A binder for this site has to cover an exposed patch of leucine and phenylalanine side chains on the target's helices while also accommodating the charged and polar residues around it. The target is a DUF7793 domain-containing protein from a Bacteroidota bacterium, and the design is a 64-residue minibinder.

Target sequence: MAIIITEIKLHHSTFILYSNTILEIYLNDNCFYTMTECVDIEIAIEKLRKQSELRVILIAGLYSDSDAEARQFAASDKIFKNIIAMAMVTRSLAQDLLGNFIIAFDKPSKPAKVFHSREKAMDWILKT

Starting binder: MRRYPISPSDLAEVAKEMADYAKARGRKFTEELVEEIARENGMTEEEAEEFREAVKEIMKERKR

Every structure here, and every call on whether binding rises, falls or holds, is computed rather than measured. Each variant is built on the best design so far, which I'll call the baseline. Residues numbered 65 and above belong to the target, and all lower numbers mentioned belong to the binder.

Honestly, the M18→L plus Y21→F variant looks like a step backward in the prediction. In the baseline, M18 on the first helix rests against the target's L97, L98 and F101, while Y21 reaches across F101, I102 and F105 and hydrogen-bonds to D106. Phenylalanine lacks the hydroxyl for that bond, and leucine is shorter and more branched than methionine. Either could matter, but the variant has no reliable modelled pose to inspect.

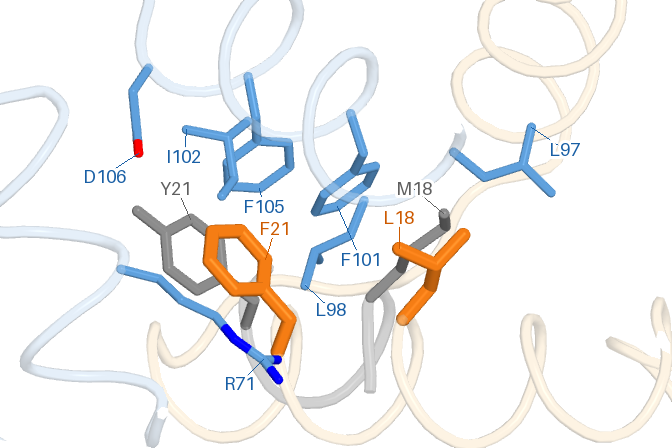
M18→L and Y21→F are shown with old side chains in gray, new ones in orange and target residues, including L97, F101 and D106, in blue. Each close-up shows one of several predicted models, with close polar atoms joined by dashes; some don't hold up in repeat predictions, and the text doesn't count them.

For M18→F with R25→P, the predicted direction of binding is downward. R25 normally lies against Q72 and F105 and forms a salt bridge with D106. Proline removes that charge and may distort the end of the helix, while phenylalanine puts a rigid ring where flexible M18 sits. Both explanations are inferences, since this complex is also too uncertain to read.

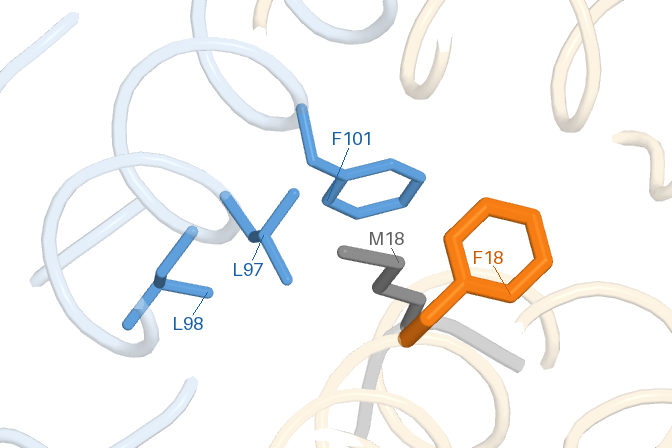
M18→F is shown beside target L97, L98 and F101.

Looking at Y21→Q with E47→Q, the predicted call is no real change in binding, so the baseline stays. Glutamine 21 keeps only A68 and F101 from the tyrosine's broad footprint, and position 47 on the third helix has no steady target contact in either form. The binder's E17 also stops crowding the like-charged D65, which might offset some of the lost packing.

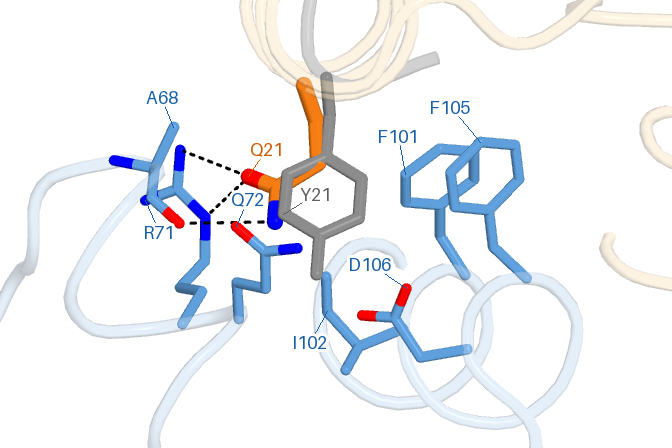
Y21→Q is shown among target residues including A68, F101, F105 and D106.

Applied to the baseline, Y4→W is predicted to favor binding. The tyrosine in this N-terminal loop only grazes the target's L93, whereas tryptophan packs against it. The larger ring plausibly covers more of the exposed leucine, and the gain comes despite E40 losing its contact with N100. W4 is carried forward.

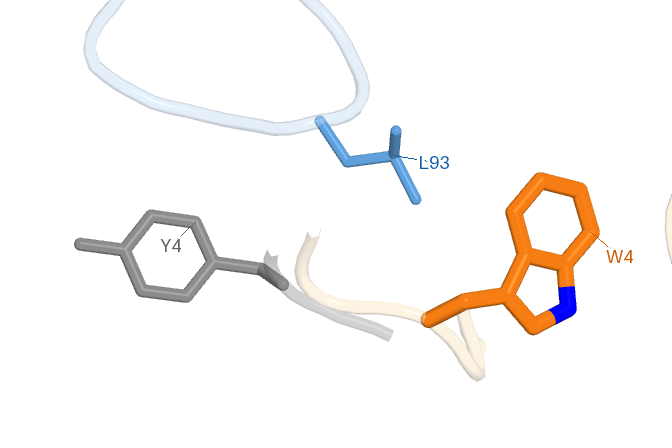
Y4→W is shown at target L93, with the old binder laid onto the new pose.

The R27→E plus N41→A variant looks like a predicted setback. In the loop after the first helix, glutamate still touches F105 but loses the arginine's hydrogen bond to that residue's backbone. On the second helix, alanine gives up N41's hydrogen bond to N100 and most of its contact with L97. With both changed together, I can't apportion the loss.

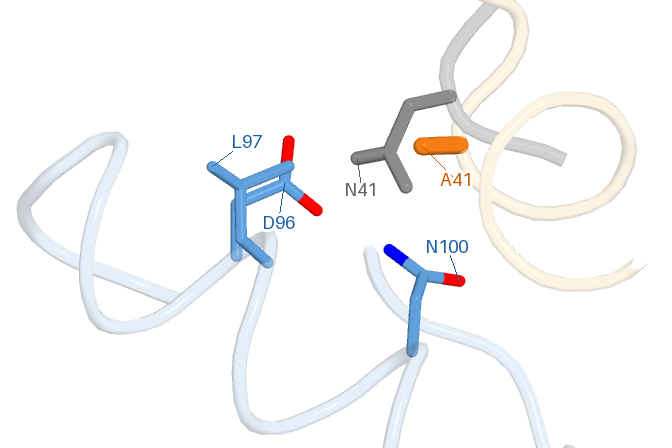
N41→A is shown near target D96, L97 and N100.

For A24→R, L33→F and A38→M together, predicted binding moves sharply upward. A24 only brushes A68, but arginine lies along A68 and E69 and forms a salt bridge with the latter. F33 meets the same F101, A104 and F105 as the leucine, now with an aromatic face, and position 38 stays off the target. Elsewhere R27 gains a salt bridge with D106, while M18 loses L97 and L98. No single substitution can claim the gain, and all three enter the baseline.

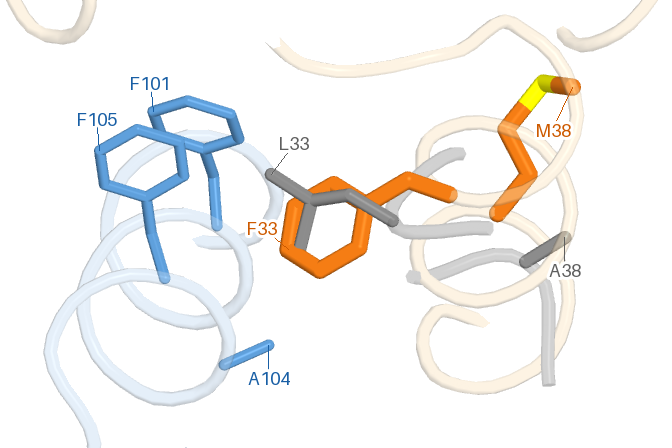
L33→F and A38→M are shown with target F101, A104 and F105.

Taking E17→K with E40→K, the predicted call is enhanced binding. E17 pairs with the target's R71 but sits close to the acidic D65. Lysine switches partners, forming a salt bridge with D65 while lying against R71 and L98. Position 40 only skims N100 before and after, so the contacts point toward position 17, though it isn't tested alone. Both lysines are kept.

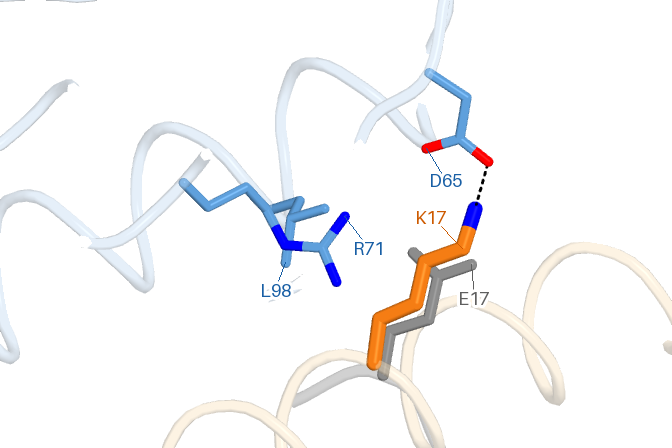
E17→K is shown with target D65, R71 and L98.

On this baseline, R25→K with R27→D is predicted to disfavor binding strongly. K25 retains a salt bridge with D106, but D27 loses both its own bridge to D106 and the hydrogen bond to the F105 backbone. The pairing of R24 with E69 goes too. A carboxylate can't donate that hydrogen bond and should repel D106, which makes position 27 the likelier cause.

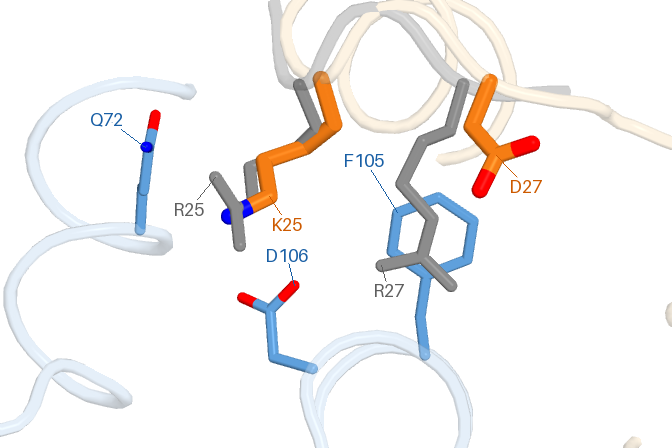
R25→K and R27→D are shown around target Q72, F105 and D106.

Honestly, R25→V looks like a wash in the prediction, and it isn't adopted. Valine keeps the contacts with Q72 and F105, although the salt bridges from positions 25 and 27 to D106 both disappear. W4 picks up T90 and D96, which may compensate. Either way, a positive charge at position 25 appears dispensable here.

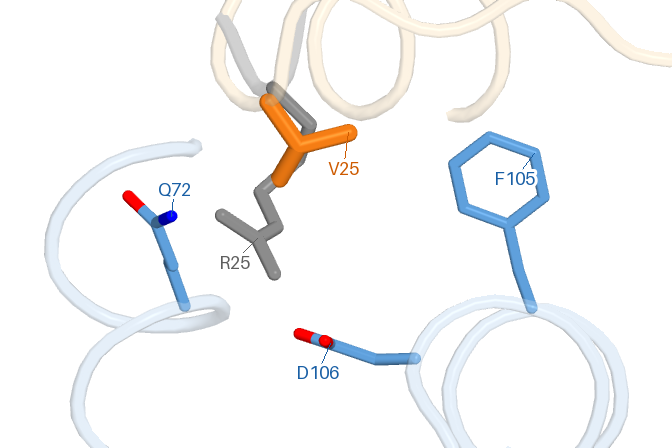
R25→V is shown against target Q72, F105 and D106.

For I6→V with R24→S, predicted binding has no clear direction, and the baseline stands. Valine in the N-terminal loop holds L93 but lets go of A94. Serine loses the salt bridge with E69 and the hydrogen bond to Q72, while M18 regains L97. The contacts don't explain why so little changes, but the result argues against R24 alone carrying the earlier large gain.

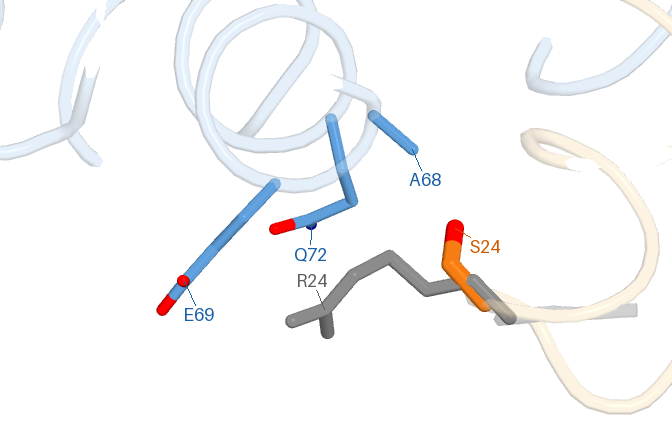
R24→S is shown beside target A68, E69 and Q72.

Looking at Y21→L with I37→R, the predicted call is greatly reduced binding. I37 on the second helix normally sits against L97, N100 and F101, so arginine would bring a charge onto a largely hydrophobic surface. Leucine also removes Y21's ring and hydroxyl. No trustworthy pose emerges, so this reasoning rests on the baseline contacts.

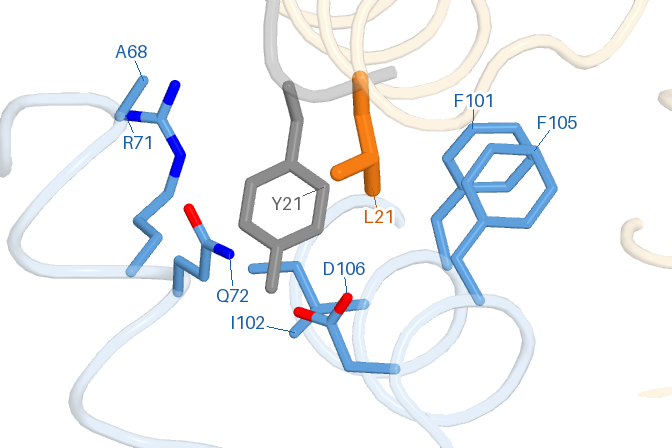
Y21→L is shown with target residues including R71, F101, F105 and D106.

Applied to the baseline, A22→P with N41→Q is expected to weaken binding. Position 22 moves from F105 to A68 and Q72, while R24 leaves A68 and E69 for F105. That exchange suggests proline distorts or repositions the first helix. Meanwhile Q41 keeps D96 and L97 but loses L93 and the hydrogen bond to N100.

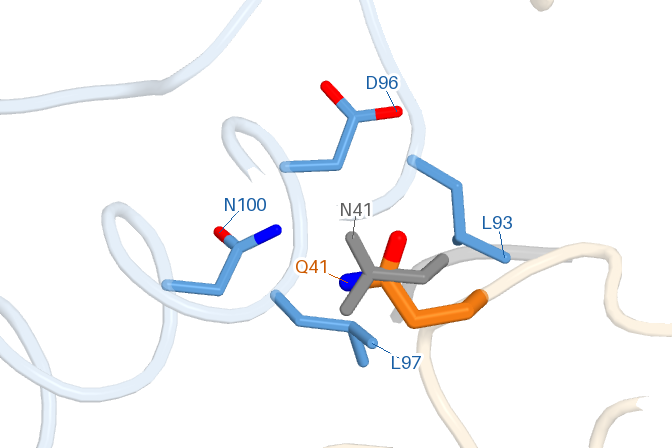
N41→Q is shown among target L93, D96, L97 and N100.

The E47→A variant looks neutral for predicted binding and is left aside. The glutamate only just reaches L93, and alanine makes no steady contact. I37 also slips off L97 without evident cost. This fits a peripheral role for position 47, as does the earlier variant with glutamine there.

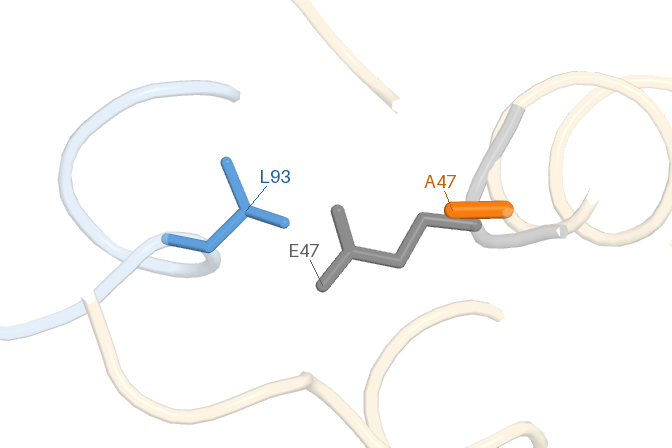
E47→A is shown with target L93.

For F33→W, predicted binding goes steeply downward. Tryptophan still meets A104 and F105 but loses F101. The neighbors suffer as well, with F29 coming off F105 and R27 losing its salt bridge with D106. The indole is probably too bulky to fit without disturbing the adjacent loop.

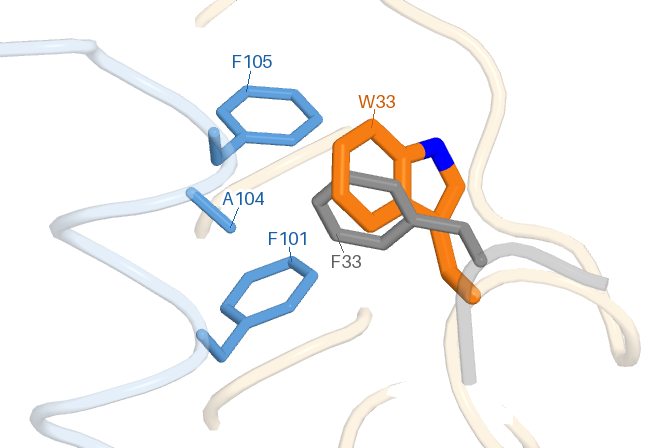
F33→W is shown against target F101, A104 and F105.

Taking F33→K, the predicted call is much weaker binding. Lysine reaches F101 and F105 but not A104, and F29 again loses F105. A thin, charged side chain is likely a poor cover for two target phenylalanines, even when it touches both.

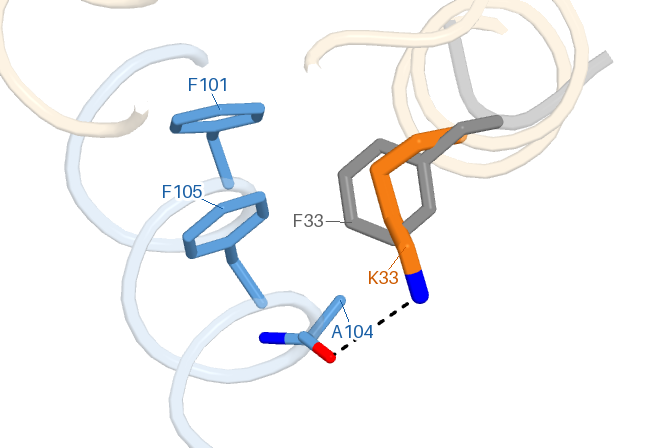
F33→K is shown against target F101, A104 and F105.

Made on the baseline, R3→F with Y21→L is predicted to disfavor binding heavily. Near the N-terminus, position 3 trades H116 for glancing contact with R91 and S92. L21 keeps F101 and F105 but loses R71, Q72, I102 and D106, and the salt bridges from R24 and R27 vanish. Both variants containing L21 fare very badly, which casts suspicion on it, but each has a second substitution and glutamine is tolerated here in an earlier background.

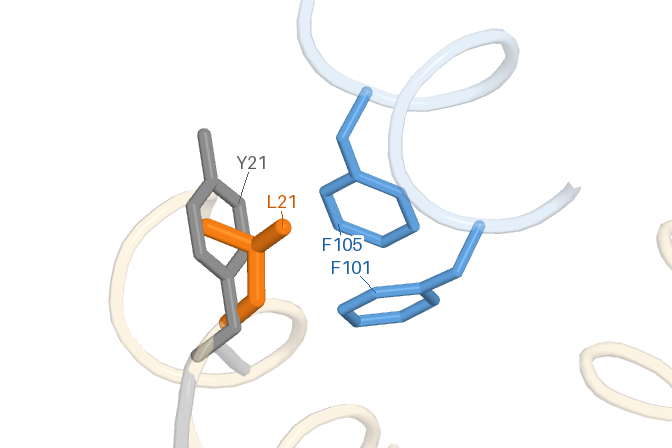
Y21→L is shown at target F101 and F105, with the old binder laid onto the new pose.

Frankly, A22→S with F33→L looks like a draw in the prediction, so the baseline is unchanged. Serine loosens the contact with F105, while leucine covers F101, A104 and F105 as phenylalanine does. Position 33 therefore seems to need a hydrophobic side chain that fits, aromatic or not. It also means the earlier large gain can't simply be assigned to F33.

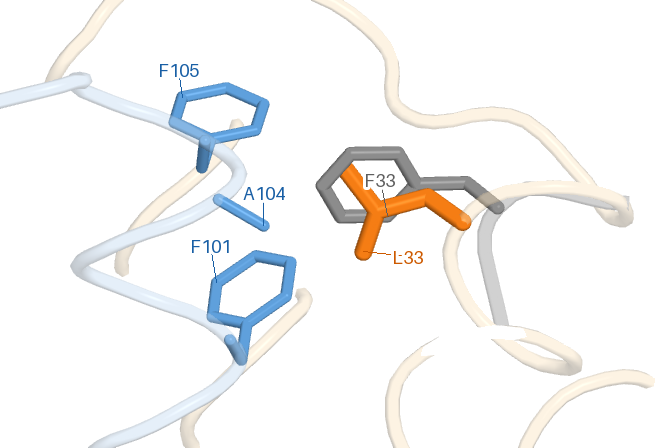
F33→L is shown against target F101, A104 and F105.

For F29→I, the predicted direction is sharply downward. This loop phenylalanine spans the target's F101 and F105, whereas isoleucine reaches only F101. Other variants lose the contact between F29 and F105 at little cost, so that alone is an incomplete explanation. The ring may also support the binder's loop in a way that a beta-branched side chain can't.

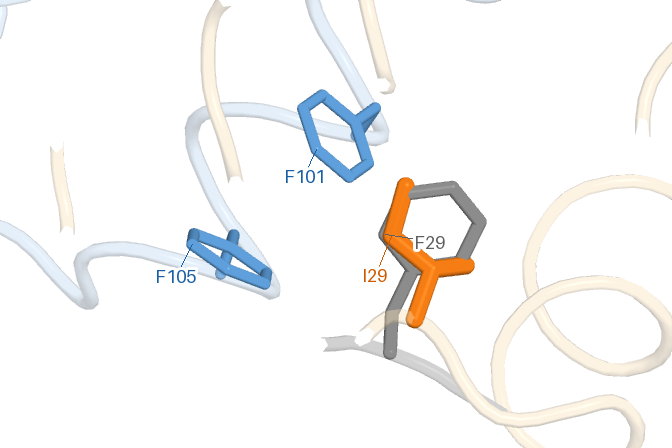
F29→I is shown beside target F101 and F105.

Looking at L11→A with N41→V, the predicted call is improved binding. L11 on the first helix hardly touches L97, and alanine has no steady contact. V41 gives up L93 and the hydrogen bond to N100 but packs against D96, L97 and N100, and M18 regains L97. Valine may fill this spot better than small alanine or long, polar glutamine, although none of them is tested alone. Both substitutions are kept.

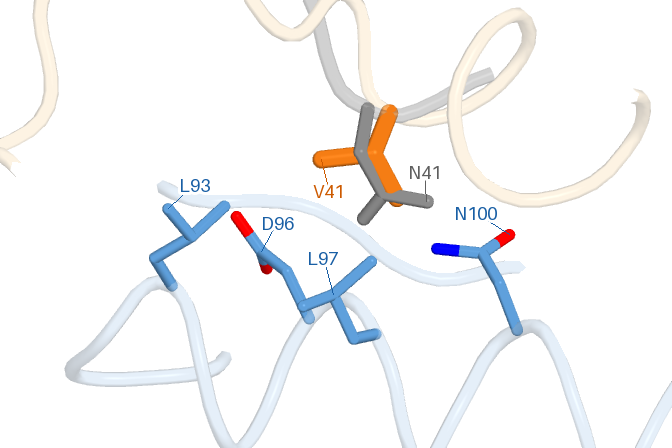
N41→V is shown among target L93, D96, L97 and N100.

That variant is the best design overall, with a confidently modelled interface and far better predicted binding than the start. It carries Y4→W, L11→A, E17→K, A24→R, L33→F, A38→M, E40→K and N41→V.

Final binder: MRRWPISPSDAAEVAKKMADYAKRRGRKFTEEFVEEIMRKVGMTEEEAEEFREAVKEIMKERKR

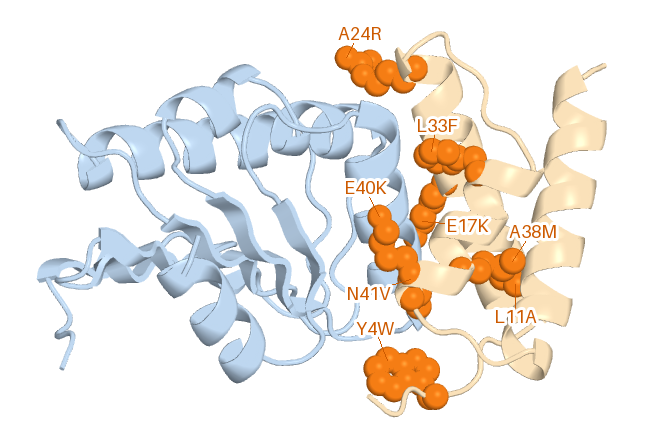
The whole final complex is shown with the target in pale blue, the binder in pale orange and the side chains that differ from the start as orange spheres.

The predictions favor a binder that surrounds the target's F101 and F105 with well-fitted hydrophobic side chains. The clearest evidence is for phenylalanine at binder position 29 and phenylalanine or leucine at 33. M18, Y21 and I37 complete that surface, though they are only ever changed alongside other residues. Toward the target's R91 to N100 stretch, the favored choices are tryptophan at 4 and, less certainly, a compact valine at 41.

Around the edge, the predictions favor positive side chains facing the target's acids: K17 at D65, R24 at E69, and R27 at D106 and the F105 backbone. Individual salt bridges can be spared, as the variants at 24 and 25 show. The things to avoid are tryptophan or lysine at 33 and isoleucine at 29. On the weaker evidence of paired substitutions, the predictions also disfavor an acid at 27, leucine at 21, arginine at 37, leucine or phenylalanine at 18, and proline in the first helix.